User: How does this 77-residue minibinder sit on its target, a secreted protein from Actinomycetes, or possibly one domain of it?

Starting design: SDPEEYRDAYVPYARNQLEEIKEALGPDDPDVKELERLVNEFEAIAKNATEEDLERLEELQDEIGKQFSILLIKADQ

Target: MAEHTYRVMVRGRFTDLDDAGRARLLAEVDRHGVLTNGFSEQGALSYDRALDFFSYRVQFRAEVADDDRAVRDRALGLAARAVEEFGVDFRDLRASATDVDLMKVNRPKRRA

Predicted starting complex, target first:
């Protein structure tokens, strides 16, 4: 059973924001800057004060399959939950997954 | 999304991300230059985009996301 590490970037847009939703997002906007976190197993939602586009970055291990549909679906669910915690709606979710293990020319340096 | 949304909303968003990463890693970093190239290509296409361009714009948006992810990891070191 082979598992690889996947990095998944989910992008989307906030939609139908009311004043309360905008206030909730703006209250935390400085914690969701694009440079706050990289890919992590916890996941990271990023957006700016325009309150339009957002991104969600997550990294996890998953079984290798013929395509990355299951990996993308998992990340889409995680991103949706992150936005829903603000009590706001979203649209146009898309995920792109990168298999980190396939990208590597893997000869890691040995430690002395 | 229609072509105008890419031009009017995504391009400013992508430009802001590029400027933040330039400040963090420097404009001469090779991975930053690749992100800039991708954003420049996206903007050039989006400026006069029609429905025929949407597939290419979506591909570029995905590439920008992947490149930006590399840079975010790099900046966090």
């Amino acid at each position: 059973m082979a598992e690889h590490t996947y990095r998944v970037m989910v992008r989307g847009r906030f939609t139908d924001l009311d004043d309360a939703g905008r206030a909730r997002l703006l209250a935390e906007v400085d914690r969701h800057g694009v440079l706050t976190n990289g890919f992590s197993e916890q996941g990271a939602l990023s957006y700016d004060r325009a309150l339009d586009f957002f991104s969600y970055r997550v990294q996890f291990r998953a079984e290798v399959a013929d395509d990355d549909r299951a990996v993308r679906d998992r990340a889409l669910g995680l991103a949706a939950r992150a936005v829903e915690e603000f009590g706001v709606d979203f649209r146009d979710l898309r995920a792109s997954a990168t298999d980190v293990d396939l990208m590597k020319v893997n000869r890691p340096k040995r430690r002395a | 999304s229609d072509p105008e949304e890419y031009r009017d909303a995504y391009v400013p968003y992508a430009r802001n991300q590029l400027e933040e990463i330039k400040e963090a890693l420097g404009p001469d970093d090779p991975d930053v230059k690749e992100l800039e190239r991708l954003v420049n290509e996206f903007e050039a296409i989006a400026k006069n985009a029609t429905e025929e361009d949407l597939e290419r714009l979506e591909e570029l948006q995905d590439e920008i996301g992947k490149q930006f992810s590399i840079l975010l990891i790099k900046a966090d070191q």

Model: It rests helices 1 and 3 against the target's strands and neighbouring loops. From helix 1, Glu5 forms salt bridges with the target's Arg13 and Arg91, Tyr10 and Tyr13 lie against target Phe53, and Glu20 meets target Val34 and Leu35. From helix 3, Asp62 pairs with target Arg11, while Phe68, Leu72 and Ile73 cover a patch made of the target's Val34, Phe39, Arg7 and Arg57. All structures and outcomes here are computed predictions, with no binding measurements behind them.

User: Each round is compared with the incumbent, the best design so far. Does E58Y leave the starting design binding better or worse?

Model: Neither; predicted binding looks about equal. Glu58, in helix 3, only grazes target Arg94, whereas tyrosine lies against that arginine and hydrogen-bonds to it. The closer contact may simply make up for the lost charge attraction. The starting design remains the incumbent.

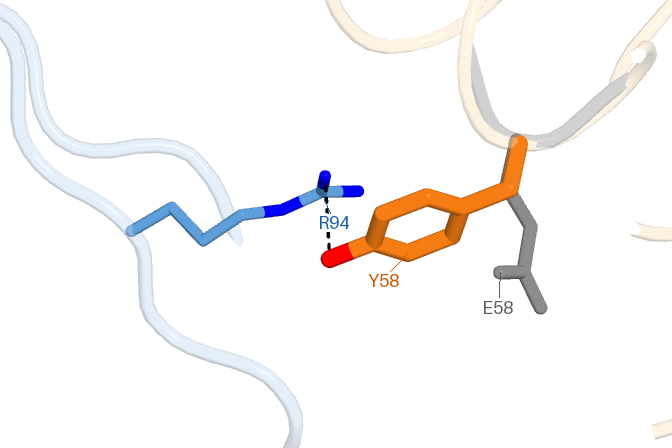
E58Y beside target Arg94, with the old binder laid onto the new pose, the old side chain gray, the new one orange and the target's residues blue. Here and below, any dashes link polar atoms that lie close in one sampled model; the discussion ignores those that don't recur across predictions.

User: What is the expected outcome of E20F?

Model: Probably greatly diminished binding. Glu20, in helix 1, rests against target Val34 and Leu35. Those hydrophobic neighbours might seem to invite a phenylalanine, but the variant has no reliable predicted placement. The rigid ring may fit poorly, though there are no contacts to confirm that.

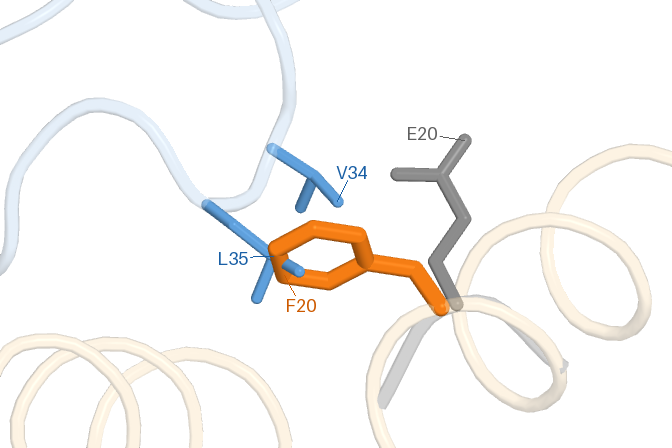
E20F laid onto the earlier design's pose, beside target Val34 and Leu35.

User: Will S69M let the binder engage the target more strongly?

Model: No, about as strongly, by prediction. Ser69, in helix 3, brushes target Met9 and Phe39, and the longer methionine settles against Phe39. However, binder Ile73 loses that same ring and Leu72 loses target Val34, so gains here and along helix 1 may be cancelled out.

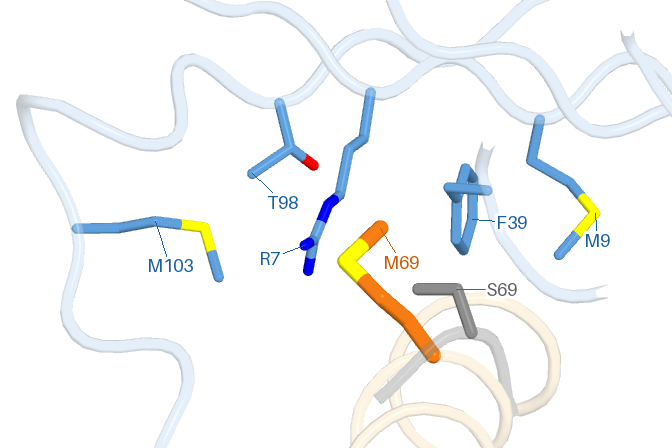
S69M among target Arg7, Met9, Phe39, Thr98 and Met103.

User: Suppose E5I is introduced. What happens to binding?

Model: Predicted binding decreases. Glu5, early in helix 1, pairs with target Arg13 and Arg91, and with isoleucine the binder's position becomes uncertain. A branched, nonpolar side chain plausibly makes a poor neighbour for these charged groups.

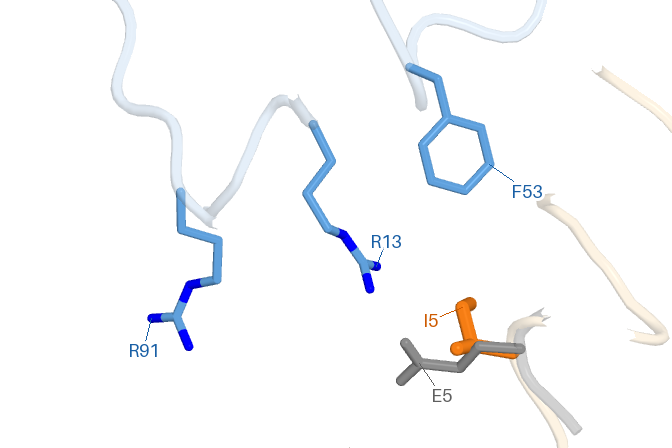
E5I with target Arg13, Phe53 and Arg91.

User: Evaluate S1N: better binder, worse binder, or equivalent?

Model: Equivalent, as modelled. Ser1, in the binder's opening loop, skims target Arg13 and Asp92, and asparagine skims only Asp92. Binder Tyr10 gains a hydrogen bond to that aspartate without evident benefit. The chain's tip seems too peripheral for this polar swap to matter.

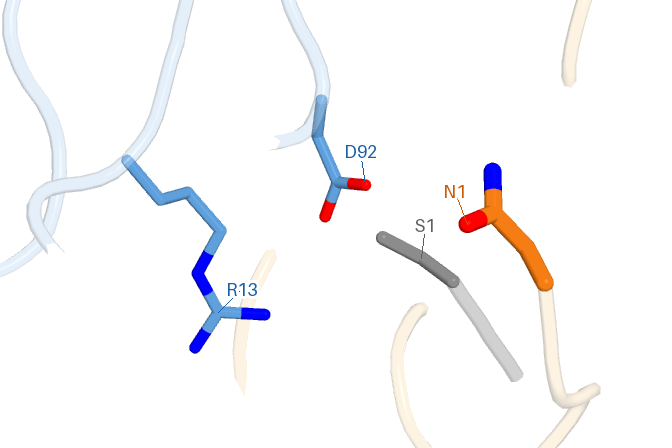
S1N near target Arg13 and Asp92.

User: Tell me whether Q61W binds better or worse than the incumbent.

Model: Far better, according to the prediction. Gln61, in helix 3, hardly reaches target Arg11 and Phe53. Tryptophan packs against both and adds a backbone hydrogen bond to Arg11. Binder Tyr10 also gains contacts with target Arg13 and Asp92, although Asp62 loses its salt bridge to target Arg11. The broad indole probably fills space that glutamine leaves open, offering a flat face that suits both an arginine and an aromatic ring. This variant becomes the incumbent.

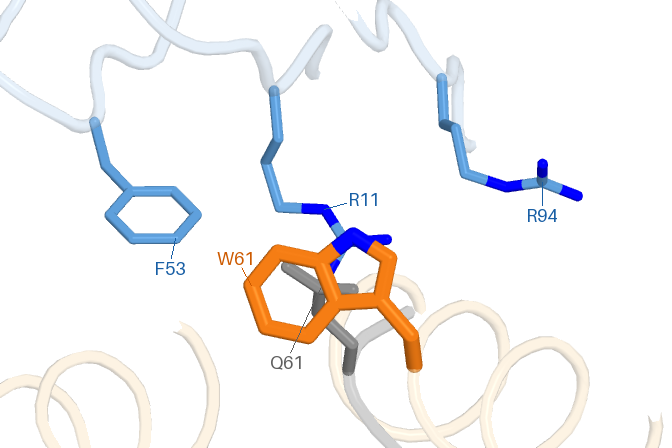
Q61W with target Arg11, Phe53 and Arg94.

User: What outcome is expected from N16R?

Model: Improved binding is expected. Asn16, in helix 1, has no lasting contact with the target, while arginine forms salt bridges with the target's loop residues Asp48 and Asp52. Its reach and positive charge apparently outweigh some packing lost at binder Ser69 and Ile73. N16R is carried forward alongside Q61W.

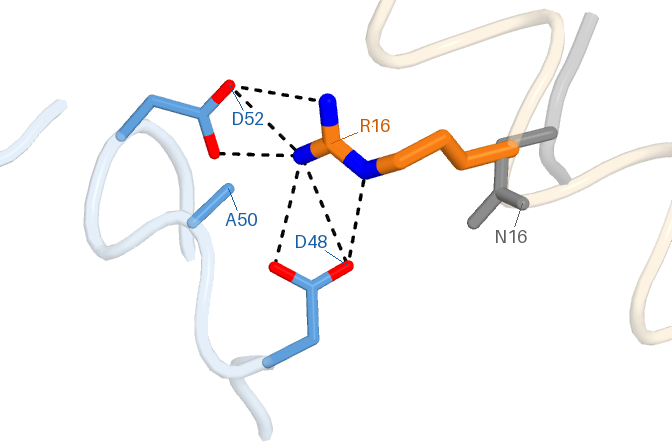
N16R with target Asp48, Ala50 and Asp52.

User: Will Y13R make the binder engage more strongly?

Model: No, less strongly, in the prediction. Binder Tyr13, in helix 1, lies against target Phe53. Arginine keeps that contact and adds a salt bridge to target Asp48, and helix 3 gains contacts too. These changes don't explain the decline, though an aromatic ring may be the better partner for Phe53.

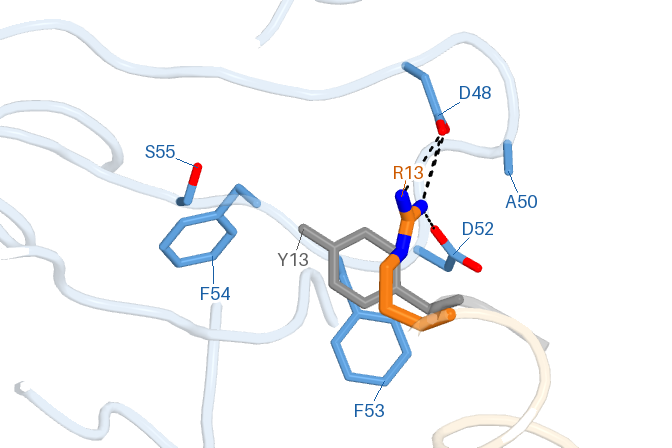
Y13R with target Asp48, Asp52, Phe53 and their neighbours.

User: What happens to binding if R16H goes in?

Model: It is predicted to decrease. Binder Arg16 bridges target Asp48 and Asp52, whereas histidine only just reaches Asp48. Being shorter and mostly uncharged, it probably cannot satisfy this acidic loop. The incumbent keeps its arginine.

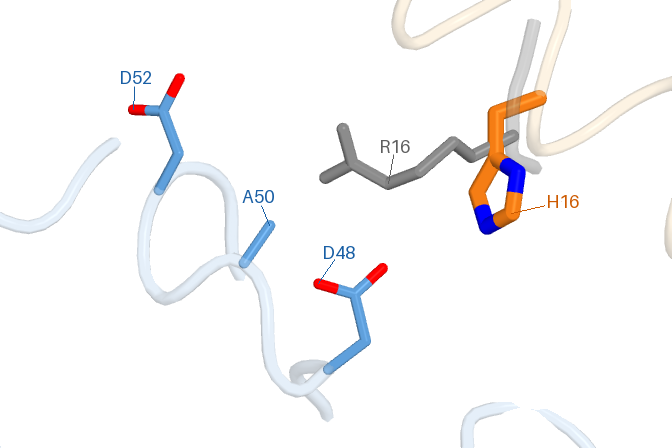
R16H with target Asp48, Ala50 and Asp52.

User: Is the A9K variant a better binder, a worse one, or equivalent?

Model: Equivalent, by prediction. Ala9, in helix 1, touches target Phe53. Lysine retains this and extends to target Asp52, but also brings its positive charge close to target Arg13. The extra packing and the repulsion may roughly balance, and alanine stays.

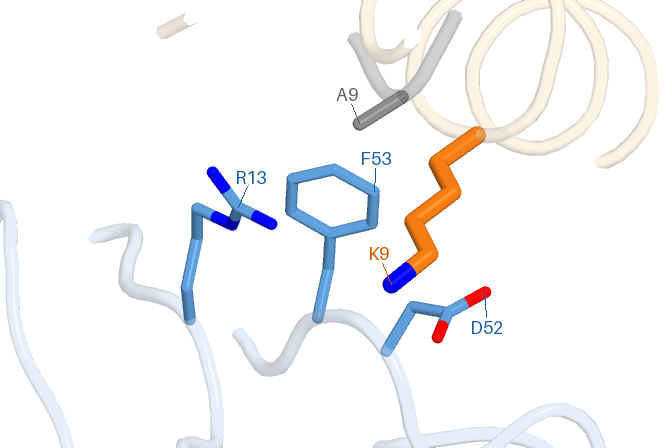
A9K beside target Arg13, Asp52 and Phe53.

User: Does G65S leave binding better or worse than the incumbent's?

Model: Worse, as modelled. Gly65, in helix 3, lightly contacts target Met9, Arg11 and Ser96. Serine presses against Arg11 and hydrogen-bonds to it, but amid other shifts, binder Ser1 and Tyr10 lose their hydrogen bonds to target Asp92. Even a small side chain here may alter how the helix sits on the strands.

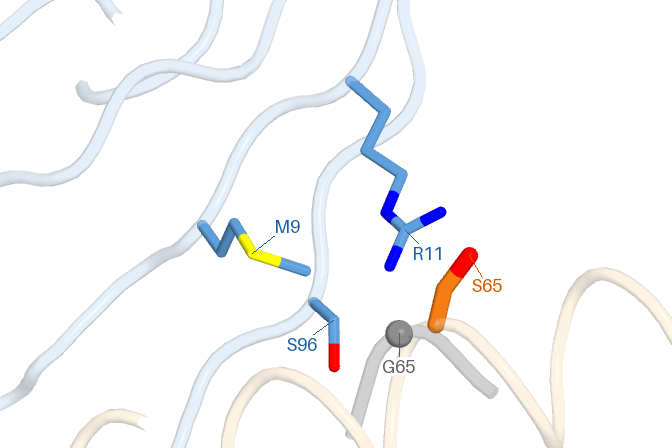
G65S with target Met9, Arg11 and Ser96.

User: What is the expected binding outcome of F68E?

Model: Probably improved binding. Phe68, in helix 3, lies against target Met9 and Val34, while glutamate only brushes Met9 and Arg11. Elsewhere, binder Ser69 now meets target Met9, and Glu58 forms a salt bridge with target Arg94. A negative charge may suit this arginine-rich face, and removing the ring may let the helix settle. F68E joins Q61W and N16R in the incumbent.

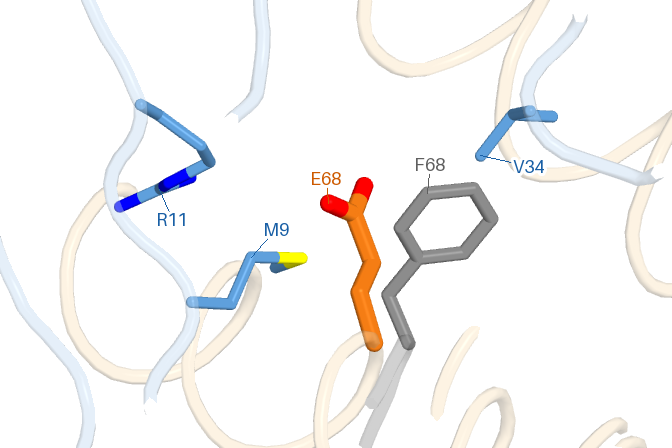
F68E with target Met9, Arg11 and Val34.

User: Will L72E let the binder hold the target more strongly?

Model: No, far less strongly, by prediction. Leu72, in helix 3, nestles among target Val34, Phe39 and Arg57. Glutamate trades that packing for a salt bridge to Arg57, and binder Glu20, Ala24 and Asp76 lose contacts with the target's Val34, Leu35 and Phe39, respectively. The site seems to need hydrophobic cover, which a charge pair cannot replace.

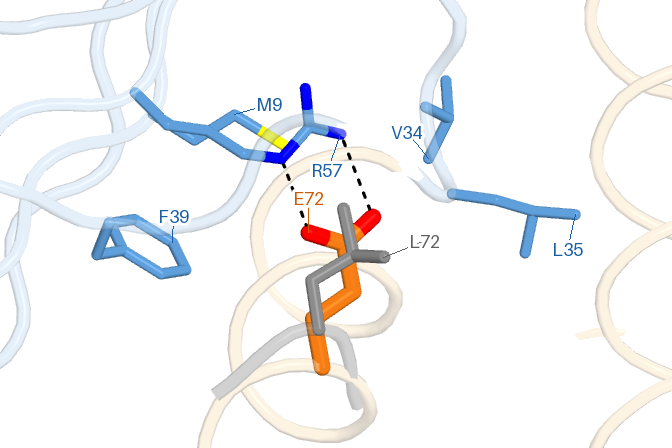
L72E among target Met9, Val34, Leu35, Phe39 and Arg57.

User: Say E68K is introduced. How does binding respond?

Model: Computed binding decreases. Binder Glu68 sits at the edge of target Met9 and Arg11. Lysine leans on Met9, while binder Ser69 loses its own contact with that methionine. Reversing the charge near Arg11 is a likely cost.

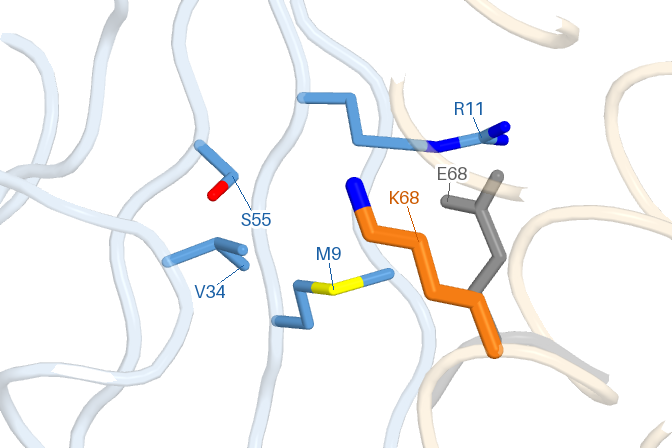
E68K with target Met9, Arg11, Val34 and Ser55.

User: Evaluate E68I: better, worse, or equivalent?

Model: A much worse binder, as predicted. Isoleucine also contacts target Met9 more fully than glutamate does, but binder Ser69 again loses Met9, and Asp76 loses its salt bridge to target Arg7. Phenylalanine, lysine and isoleucine all pack here and all trail glutamate, suggesting that negative charge without crowding matters more than local contact.

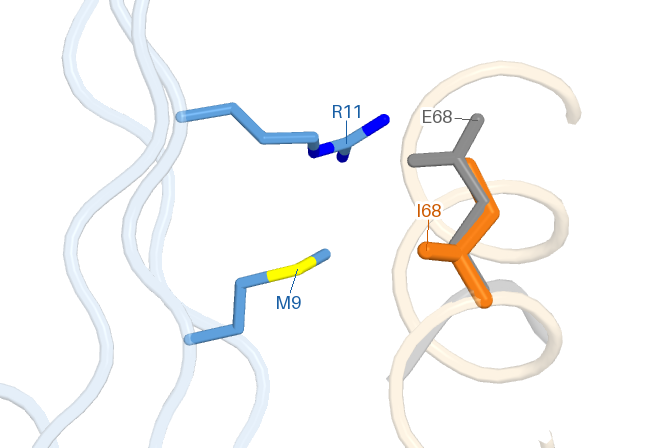
E68I with target Met9 and Arg11.

User: Tell me whether L72W leaves binding better or worse.

Model: Neither; modelled binding is about equal. Tryptophan keeps the leucine's contacts with target Val34, Phe39 and Arg57 and adds Leu35, which also exchanges binder Ala24 for Glu23 as a neighbour. The patch appears to accept a larger hydrophobic group without rewarding it, so Leu72 stays.

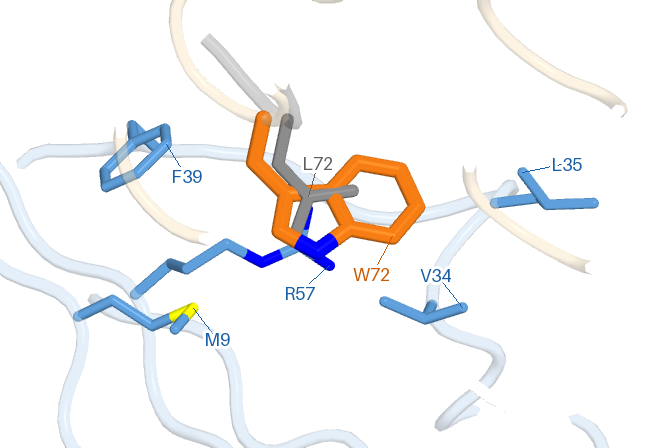
L72W among target Met9, Val34, Leu35, Phe39 and Arg57.

User: What should be expected from K66Q?

Model: Binding is expected to be unchanged. Lys66, in helix 3, makes only glancing contact with target Ser96, and glutamine does the same. Neither polar side chain seems to contribute much, and the incumbent stands.

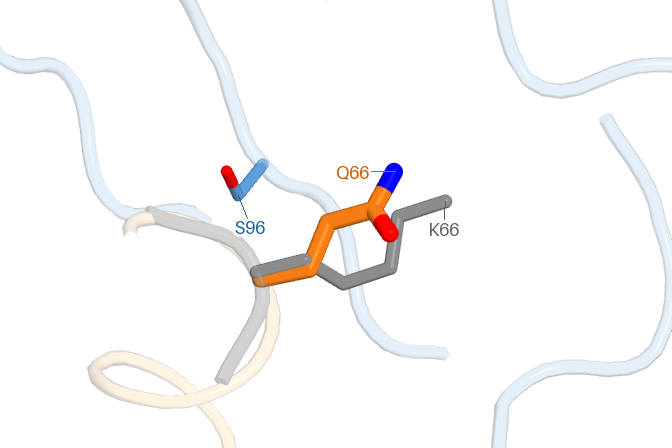
K66Q beside target Ser96.

User: Will G65D let the binder engage more strongly?

Model: No, much less strongly, as computed. Where binder Gly65 only skims the strands, aspartate forms a salt bridge with target Arg11. Binder Tyr13 and Glu68 also engage that arginine, but Trp61 loses its backbone hydrogen bond to it, and Tyr10 loses its bond to target Asp92. Together with the serine result, this suggests that a side chain here disturbs the arrangement around Arg11, even when its charge is complementary.

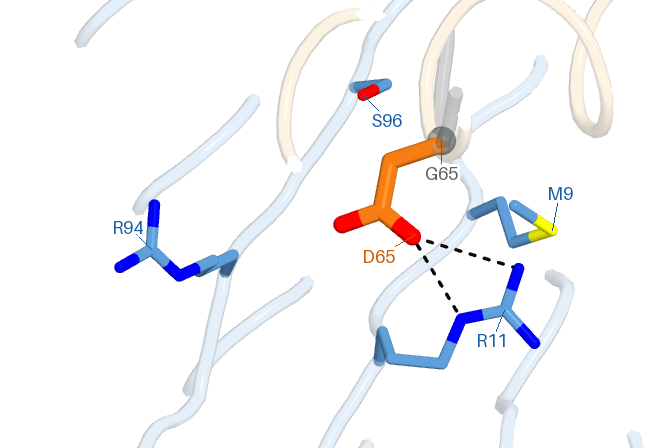
G65D with target Met9, Arg11, Arg94 and Ser96.

User: What happens to binding with E5R?

Model: Predicted binding stays put. Binder Glu5's salt bridges to target Arg13 and Arg91 disappear, and the new arginine lies against Arg13 despite their like charges. Those bridges therefore seem dispensable. Since isoleucine fares worse, albeit in an earlier incumbent, a long polar side chain may be what counts. The substitution is not kept.

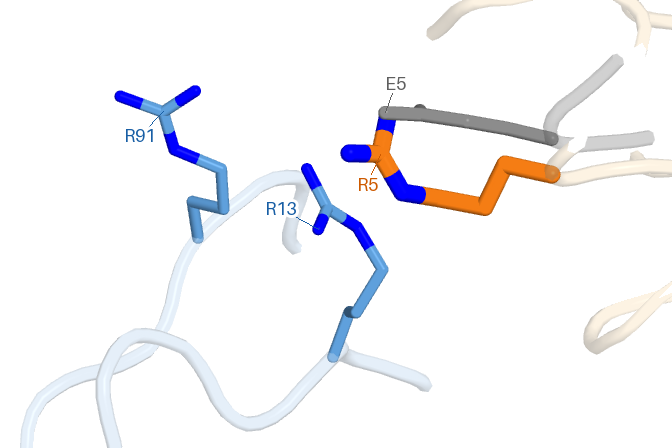
E5R with target Arg13 and Arg91.

User: Which design comes out best overall?

Model: The one carrying N16R, Q61W and F68E. It is predicted to bind far better than the start, and its interface is modelled with confidence.

Its sequence is: SDPEEYRDAYVPYARRQLEEIKEALGPDDPDVKELERLVNEFEAIAKNATEEDLERLEELWDEIGKQESILLIKADQ

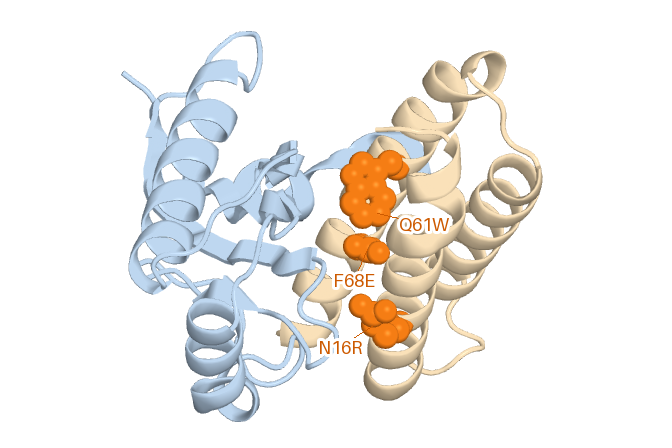
The whole final complex, with the target pale blue, the binder pale orange and the side chains changed by N16R, Q61W and F68E as orange spheres.

User: So what does this target want from a binder?

Model: The predictions favor aromatic packing around target Phe53, supplied by binder Tyr10, Tyr13 and Trp61, with the tryptophan also lying against target Arg11. They favor hydrophobic cover of target Val34 and Phe39 as well, supplied by binder Leu72 and Ile73, with tryptophan an equal alternative at 72.

Around those patches, the preferred binder residues are a long, positive arginine at 16, reaching target Asp48 and Asp52, and a glutamate at 68, near target Arg11. Glycine fares best of the residues tried at 65, while position 5 accepts glutamate or arginine. Binder positions 1, 9, 58, 66 and 69 each tolerate the substitution tried.

The predictions disfavor isoleucine at 5, arginine at 13, histidine at 16, phenylalanine at 20, hydrophobic or positive residues at 68, and an acid at 65 or 72. A new salt bridge is not enough by itself: it appears to help where an idle position reaches a charged partner, but not where it costs hydrophobic packing, an aromatic ring or the room a glycine leaves.